How can a small protein grip a surface that mixes oily side chains with many acidic ones? Covering nonpolar groups frees water, but burying a charge without a partner is costly. This is the problem posed by a largely helical site on a PIN domain-containing protein from the TACK group of archaea.

Target sequence: MRLEEKLQTVVDTNFIIAIIFRDHEKHEEALKEWEIIEKAYLPLISLSELSYFLIKNGVNLEVVNEVISDPKIEIVPNTIEDVRFALANKEKIKGYDDFNDFLILSTAKRLDLPLLTFDKKLKMKS

Starting binder, 63 residues: MIIPYTEEDLAAERRVREELRRRHGPRARISSLMVISAVLEGRGMSDEEIIRMLEERRRRLLQ

Computed backbone of the complex, before any changes:
Amino acid sequence: MRLEEKLQTVVDTNFIIAIIFRDHEKHEEALKEWEIIEKAYLPLISLSELSYFLIKNGVNLEVVNEVISDPKIEIVPNTIEDVRFALANKEKIKGYDDFNDFLILSTAKRLDLPLLTFDKKLKMKS
Amino acid sequence: MIIPYTEEDLAAERRVREELRRRHGPRARISSLMVISAVLEGRGMSDEEIIRMLEERRRRLLQ
């Protein structure tokens, strides 16, 4: 259970998908978390991942603009520091998803914010 | 699984968001993600029915 005063967090693509689409197994949990979040920081790489998901599923890409427009969401550009953090963990990188996970984790670390995700692989890296 | 989001869904999201702003004032923070999810759940419903469903869902989630 998250504390009532947890106001700012980094989120990932899976969390965004969980909010939007009722069929996601974590849909209700995501909606509950979203109600109490004041500010969600979304790494830029996660918008690219969302776009891939939307294209793959035949969903209108304008959803990306709606995500960008949400007043709770701030998009955070990835940096060279994020890339160097991923490279420092190269032994744990077995695919592109792992590389992106380290970019996301680095973003949370440099902002000094928690990371809210339902993705077990990303949680384990944190 | 295919989860379409049509131009009609997008238009509905924008209409519902605008109406919620009218009801709650210009300072209201209307989450587009919450409205999108309600529009997708409420396909085939009127704008008013979608708004009612969204408000009922929000009350449930906050309890």

All structures and binding effects here are computed, and none has been tested experimentally. Edited residues belong to the binder, and the partners they touch belong to the target. Each trial is compared with the working design, the best so far, which stays unchanged unless edits are explicitly carried forward.

What does Met1→Asn + Ile3→Gln + Ile30→Ser do in the first trial? These loop residues only graze the target: Met1 at Asp23, Ile3 at Phe21 and Val59, and Ile30 at Pro71.

Result: The set is predicted to be strongly deleterious. No reliable binding arrangement emerges, which such faint contacts do not explain.

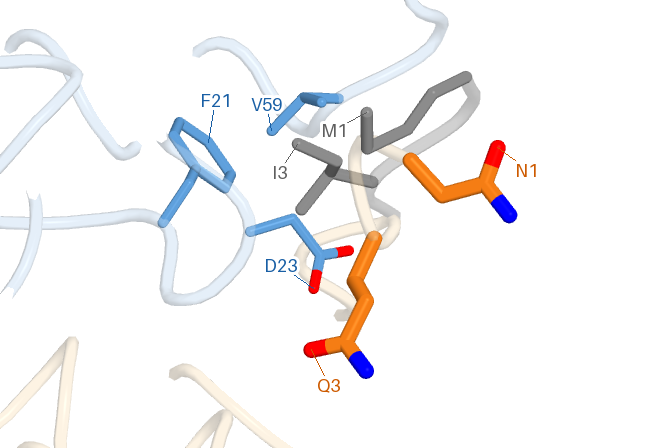
Ile3→Gln and Met1→Asn near target Phe21, Asp23 and Val59, with old side chains gray, new ones orange and target residues blue. Dashes in these pictures mark polar contacts in a single prediction; the description keeps to bonds found in a majority of the models.

How does Arg17→Asp + Ser31→Phe + Arg60→Gln fare? The arginines form salt bridges with target Glu66 and Glu28, respectively, while loop residue Ser31 hydrogen-bonds to Trp34 and Asp70.

Result: A strongly deleterious effect is predicted, with the binder's placement uncertain. Removing two positive charges and a hydroxyl may leave those polar partners unsatisfied.

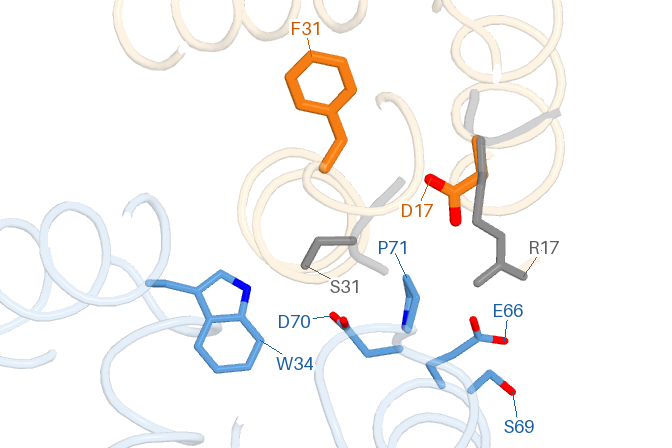
Arg17→Asp and Ser31→Phe, overlaid on the earlier pose, with target Trp34, Glu66 and Asp70.

What follows from Glu13→Gln + Pro26→Glu + Ile36→Leu? Glu13, in the first helix, lies near the like-charged target Glu66. Pro26 has no lasting contact, and Ile36, in the second helix, rests against Glu66.

Result: This combination is predicted to be beneficial and is carried forward. Gln13 only brushes Glu66, Leu36 adds contact with Val63, and Glu26 stays clear of the target, though binder Arg17 loses its salt bridge. Reduced repulsion and better packing could both contribute.

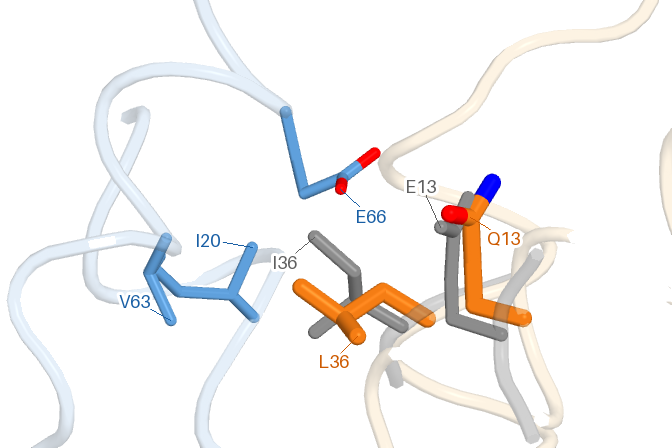
Ile36→Leu and Glu13→Gln with target Ile20, Val63 and Glu66.

What about Tyr5→Val? This loop tyrosine touches target Ile20, Phe21, Val59 and Val63 and hydrogen-bonds to the backbone of Ile20.

Result: The edit is predicted to be beneficial and joins the working design. Valine keeps Phe21, Val59 and Val63, while binder Leu36 and Ser37 now meet Ile20. A compact nonpolar group may cover this patch while letting the second helix settle.

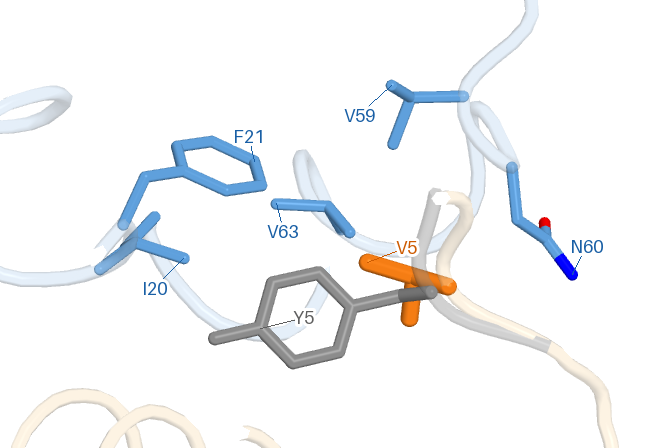
Tyr5→Val with target Ile20, Phe21, Val59 and Val63.

How does the third helix respond to Arg58→His + Leu61→Met? Arg58 forms a salt bridge with target Glu35, and Leu61 lies against Leu31, Lys32 and Glu35.

Result: The pair is predicted to be strongly deleterious. Neither replacement holds a stable contact, suggesting that this end of the helix disengages.

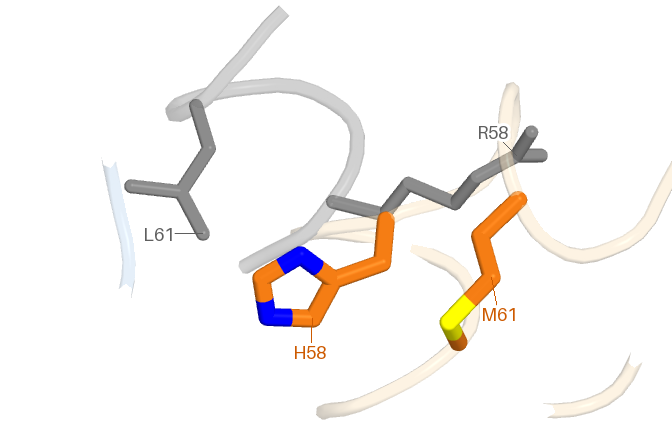
Leu61→Met and Arg58→His, with the old binder overlaid on the new pose and no target residue near enough to draw.

What happens with Arg29→His + Leu61→Lys? Loop residue Arg29 pairs with the charge of target Glu38, hydrogen-bonds to the Glu38 and Pro71 backbones, and touches Pro71. Leu61 covers Leu31, Lys32 and Glu35.

Result: The prediction is strongly deleterious. Lys61 keeps leucine's neighbors, but His29 retains only the Pro71 packing, and binder Arg60 loses its salt bridge. The missing polar links may account for the decline.

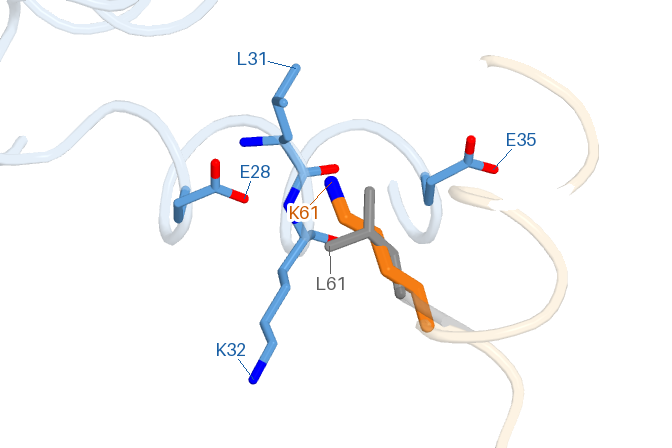
Leu61→Lys with target Glu28, Leu31, Lys32 and Glu35.

Where does Leu10→Asn + Glu41→Phe + Leu62→Gly lead? Leu10 touches target Asn60, Glu62 and Glu66. Glu41 touches Arg22 and hydrogen-bonds to His27, while Leu62 meets Glu35.

Result: These edits are predicted to be strongly deleterious, leaving no dependable model of the complex. Each helix is altered, so the cause cannot be localized.

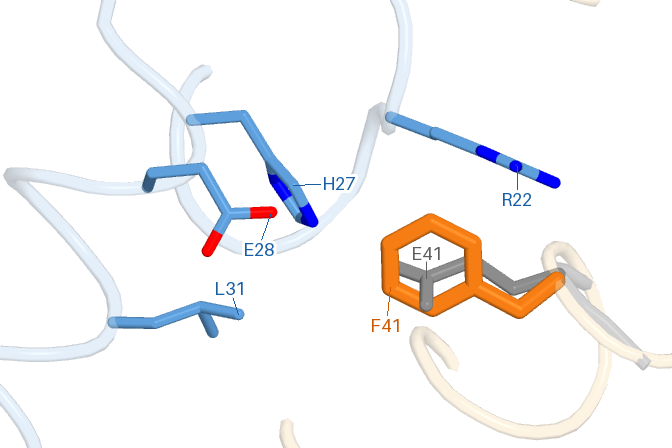
Glu41→Phe with target Arg22, His27, Glu28 and Leu31.

What does Glu7→Pro + Arg57→Lys + Leu61→Glu do? Glu7 hydrogen-bonds to target Asn60, Arg57 rests on Leu31, and Leu61 spans Leu31, Lys32 and Glu35.

Result: Together they are predicted to be strongly deleterious. Lys57 and Glu61 gain hydrogen bonds to His27 and the Lys32 backbone, respectively. However, Pro7 loses Asn60 and Glu61 approaches the negative Glu28, which may outweigh those gains.

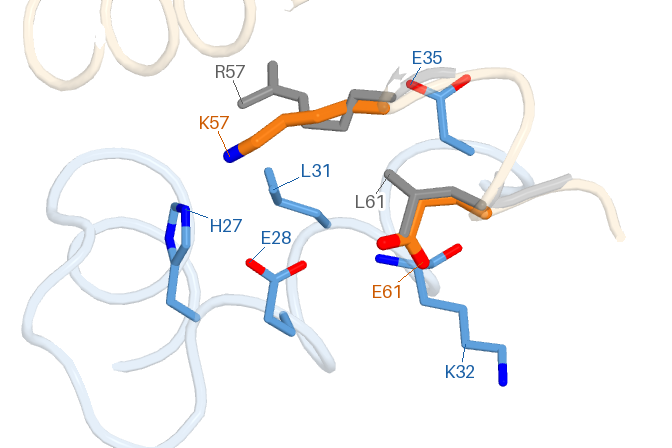
Leu61→Glu and Arg57→Lys with target His27, Glu28, Leu31, Lys32 and Glu35.

How does Leu33→Asn fare? In the second helix, Leu33 nestles among target Ile16, Ile19, Ile20, Val67 and Ile73, and touches Asp70, to which its backbone hydrogen-bonds.

Result: This edit alone is predicted to be strongly deleterious, and the binder finds no convincing placement. Asparagine is near leucine in size, but its amide probably lacks partners in this oily pocket.

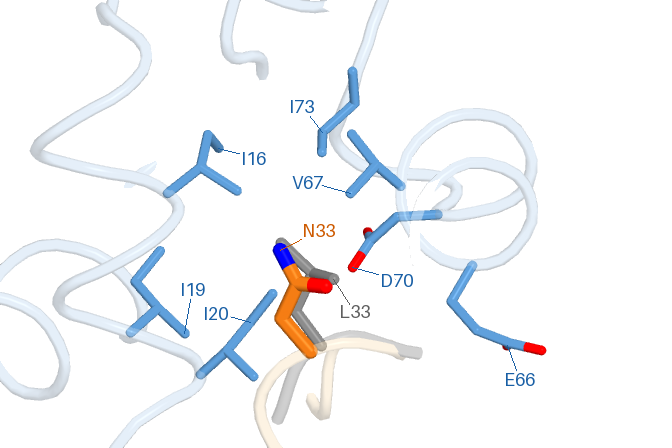
Leu33→Asn, overlaid on the earlier pose, with target Ile16, Ile19, Ile20, Val67 and Ile73.

And Leu33→His, which offers a ring to the same pocket?

Result: Histidine is also predicted to be strongly deleterious, with no trustworthy arrangement. A flat, polar ring likely cannot reproduce leucine's nonpolar fit.

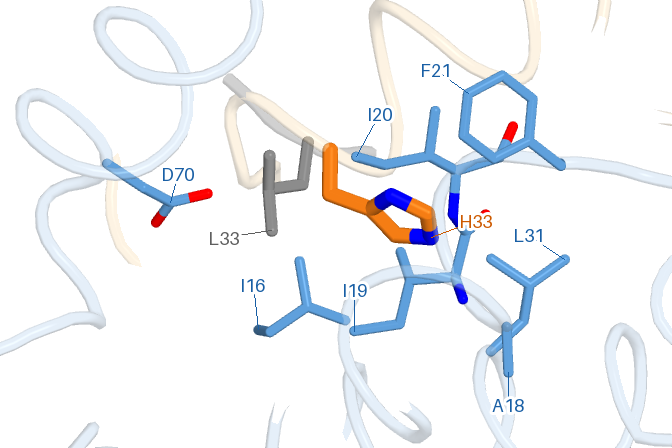
Leu33→His, overlaid on the earlier pose, with target Ile16, Ile19, Ile20 and Asp70.

What comes of Ser37→Leu? Ser37 sits one helical turn beyond binder Leu33, against target Ile20.

Result: The edit is predicted to be strongly deleterious. Leu37 reaches His27 and Leu31, but binder Leu33 loses Ile16 and Ile73. The added bulk may lever the helix out of its seat.

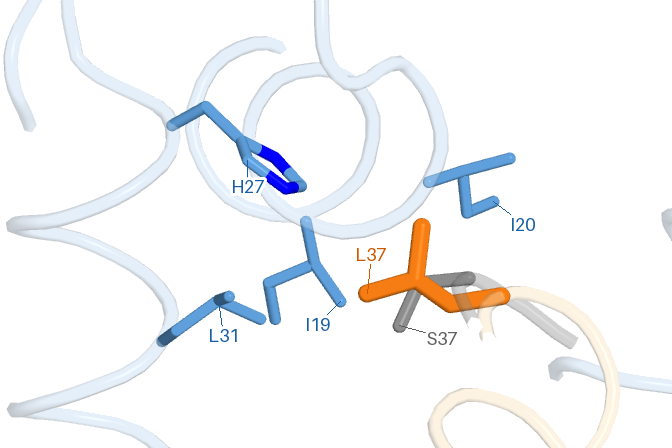
Ser37→Leu with target Ile19, Ile20, His27 and Leu31.

What about Leu10→Gln + Leu33→Gly? Leu10 lies along target Asn60, Glu62 and Glu66, and Leu33 fills the isoleucine-lined pocket.

Result: A strongly deleterious effect is predicted, and docking becomes uncertain. Glycine would leave the pocket empty, although Gln10 may also contribute.

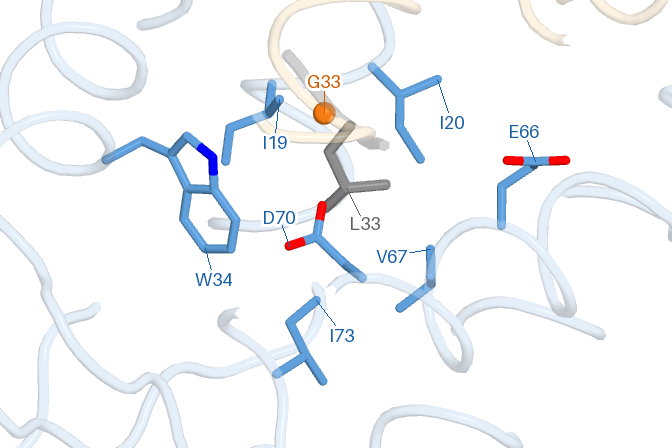
Leu33→Gly with target Ile19, Ile20, Val67 and Ile73.

How does Ala12→Val + Ser32→Thr turn out? Ala12 has no persistent target contact. Ser32, in the second helix, touches target Glu66 and Asp70, hydrogen-bonding to the Glu66 backbone and, through its own backbone, to Asp70.

Result: The pair is predicted to be beneficial and is carried forward. Thr32 keeps those interactions, adds packing on Ser69 and makes another hydrogen bond to Asp70. Val12 stays off the target, so threonine is the likelier contributor, though it is not tested alone.

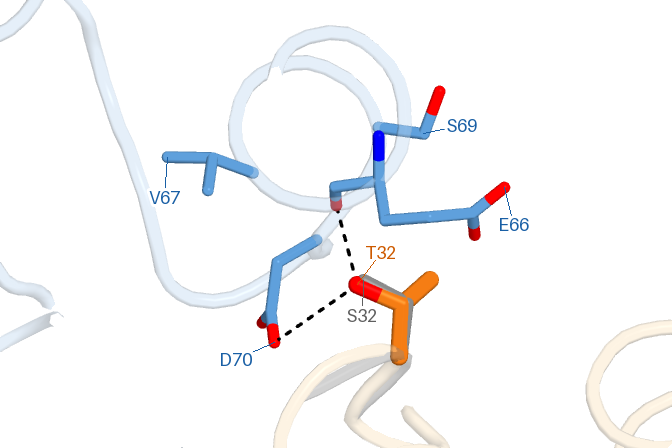
Ser32→Thr with target Glu66, Val67, Ser69 and Asp70.

What follows from Val5→Ala + Leu62→Ile? Val5 covers target Phe21, Val59 and Val63, while Leu62 touches Glu35.

Result: The combination is predicted to be deleterious. Ala5 exchanges its packing for a backbone hydrogen bond to Asn60, Ile62 loses contact, and binder Arg14 loses its salt bridges. Alanine may be too small for this patch.

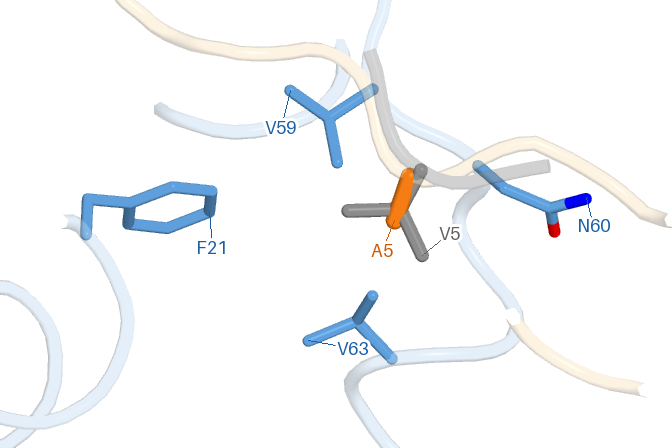
Val5→Ala with target Phe21, Val59, Asn60 and Val63.

What happens with Glu41→Trp + Leu61→Asp? Glu41 meets target Arg22 and His27, and Leu61 rests on Leu31, Lys32 and Glu35.

Result: These edits are predicted to be strongly deleterious. Trp41 keeps Arg22 but loses the His27 hydrogen bond. Asp61 abandons leucine's neighbors for a salt bridge with Lys72, suggesting a displaced third helix.

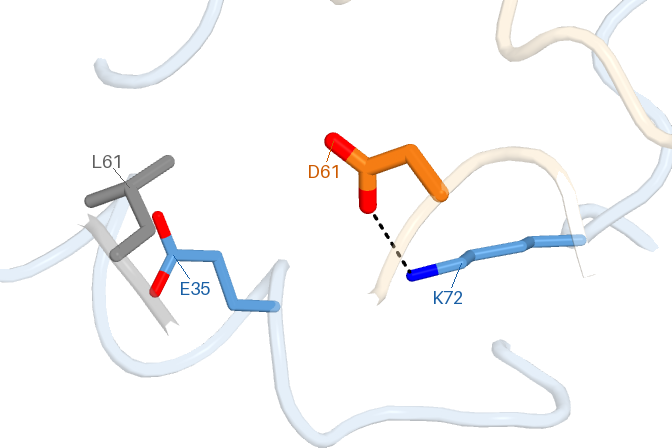
Leu61→Asp, with the old binder overlaid on the new pose, beside target Glu35 and Lys72.

What does Ser31→Val do? The serine hydrogen-bonds to target Trp34 and Asp70.

Result: The single edit is predicted to be strongly deleterious, with no well-defined complex. Valine is only modestly larger but lacks a hydroxyl, suggesting that this spot needs a small hydrogen-bonding group.

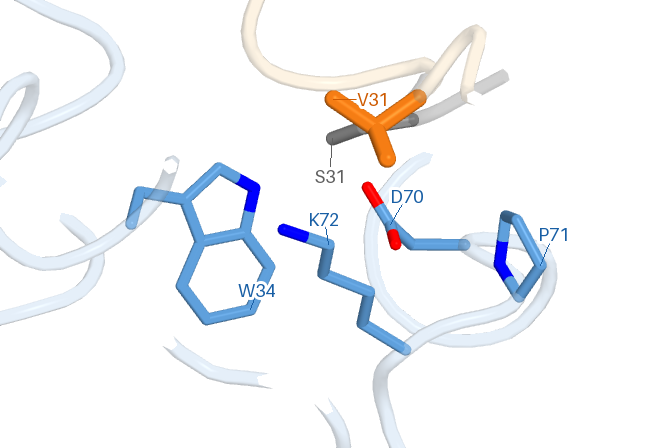
Ser31→Val with target Trp34, Asp70, Pro71 and Lys72.

How does Ile2→Glu + Ser31→Leu + Thr32→Ser fare? Ile2 touches target Phe21, Phe53 and Asn57. Ser31 bonds to Trp34 and Asp70, and Thr32 lies against Glu66, Ser69 and Asp70.

Result: The prediction is strongly deleterious, with the binder's position unresolved. Earlier designs dock with Ser32, so the lost hydroxyl at 31 or the new charge at 2 is the likelier cause.

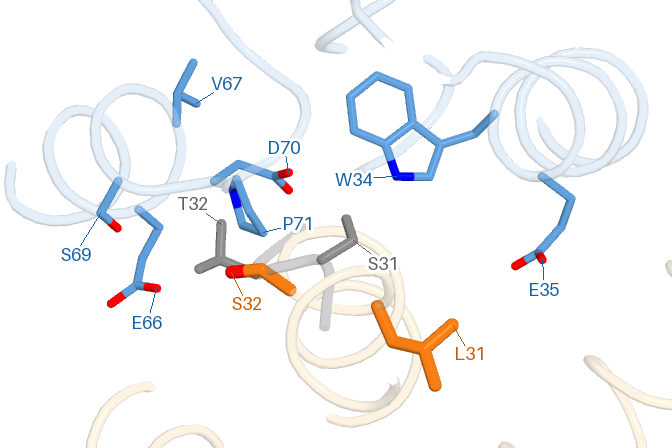
Thr32→Ser and Ser31→Leu with target Trp34, Glu66, Ser69 and Asp70.

What about Glu7→Leu + Arg14→Tyr in the first helix? Glu7 hydrogen-bonds to target Asn60, and Arg14 forms salt bridges with Glu62 and Glu66.

Result: The pair is predicted to be deleterious. Leu7 merely grazes Asn60, and Tyr14 holds no contact. Binder Arg17 regains Glu66, apparently without making up for these losses.

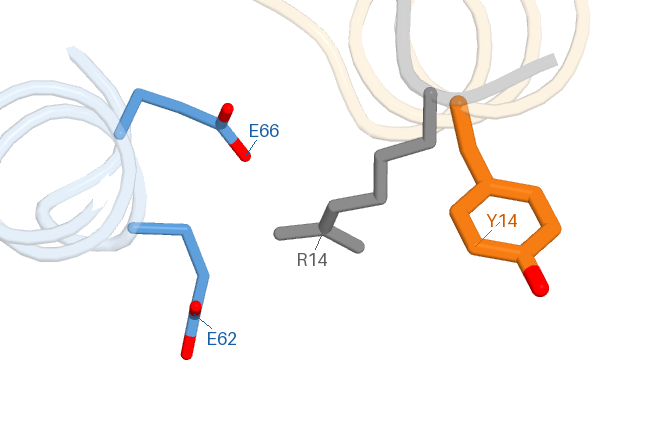
Arg14→Tyr with target Glu62 and Glu66.

Where does Ile2→Lys + Ser31→Lys + Ser37→Arg lead? Ile2 lies against target Phe21, Phe53 and Asn57, Ser31 bonds to Trp34 and Asp70, and Ser37 touches Ile20.

Result: The set is predicted to be strongly deleterious, and no credible arrangement appears. Long, charged side chains probably suit neither the aromatic patch nor the spaces the serines occupy.

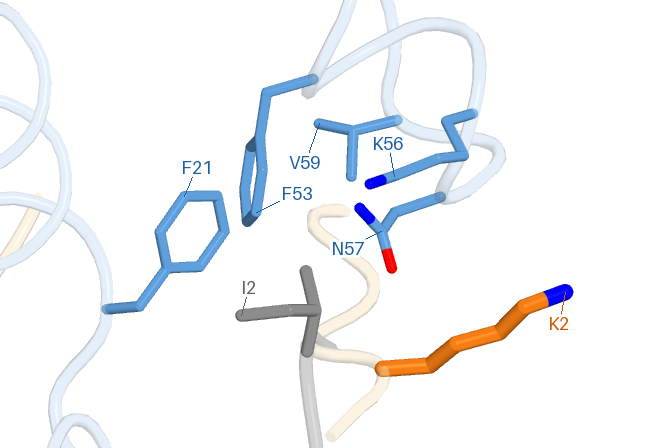
Ile2→Lys with target Phe21, Phe53, Lys56, Asn57 and Val59.

The best design overall carries Tyr5→Val + Ala12→Val + Glu13→Gln + Pro26→Glu + Ser32→Thr + Ile36→Leu. It is predicted to be a large improvement on the start, with a confidently modeled interface.

Final sequence: MIIPVTEEDLAVQRRVREELRRRHGERARISTLMVLSAVLEGRGMSDEEIIRMLEERRRRLLQ

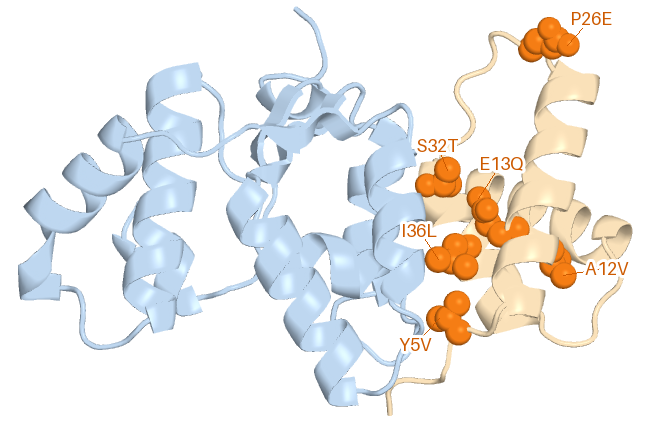
The final complex, with the target pale blue, the binder pale orange and side chains that differ from the start as orange spheres.

What, then, does this target want? The predictions favor binder Leu33 in the pocket formed by target Ile16, Ile19, Ile20 and Val67, a small hydrogen-bonding serine at 31 facing Trp34 and Asp70, and little bulk at 37. At binder position 5, valine is preferred to tyrosine against target Phe21, Val59 and Val63. Single edits support each of these choices.

Combined edits give weaker support to binder Thr32 beside target Asp70, Leu36 on Val63, Ile2 on the phenylalanines and Leu61 on Leu31. They also favor a neutral residue at binder position 13, with Arg14 and Arg58 facing the target's glutamates and Arg29 reaching its backbone. The models argue against polar groups in the oily pocket, acids beside acids, and larger side chains that gain contacts of their own while unseating Leu33.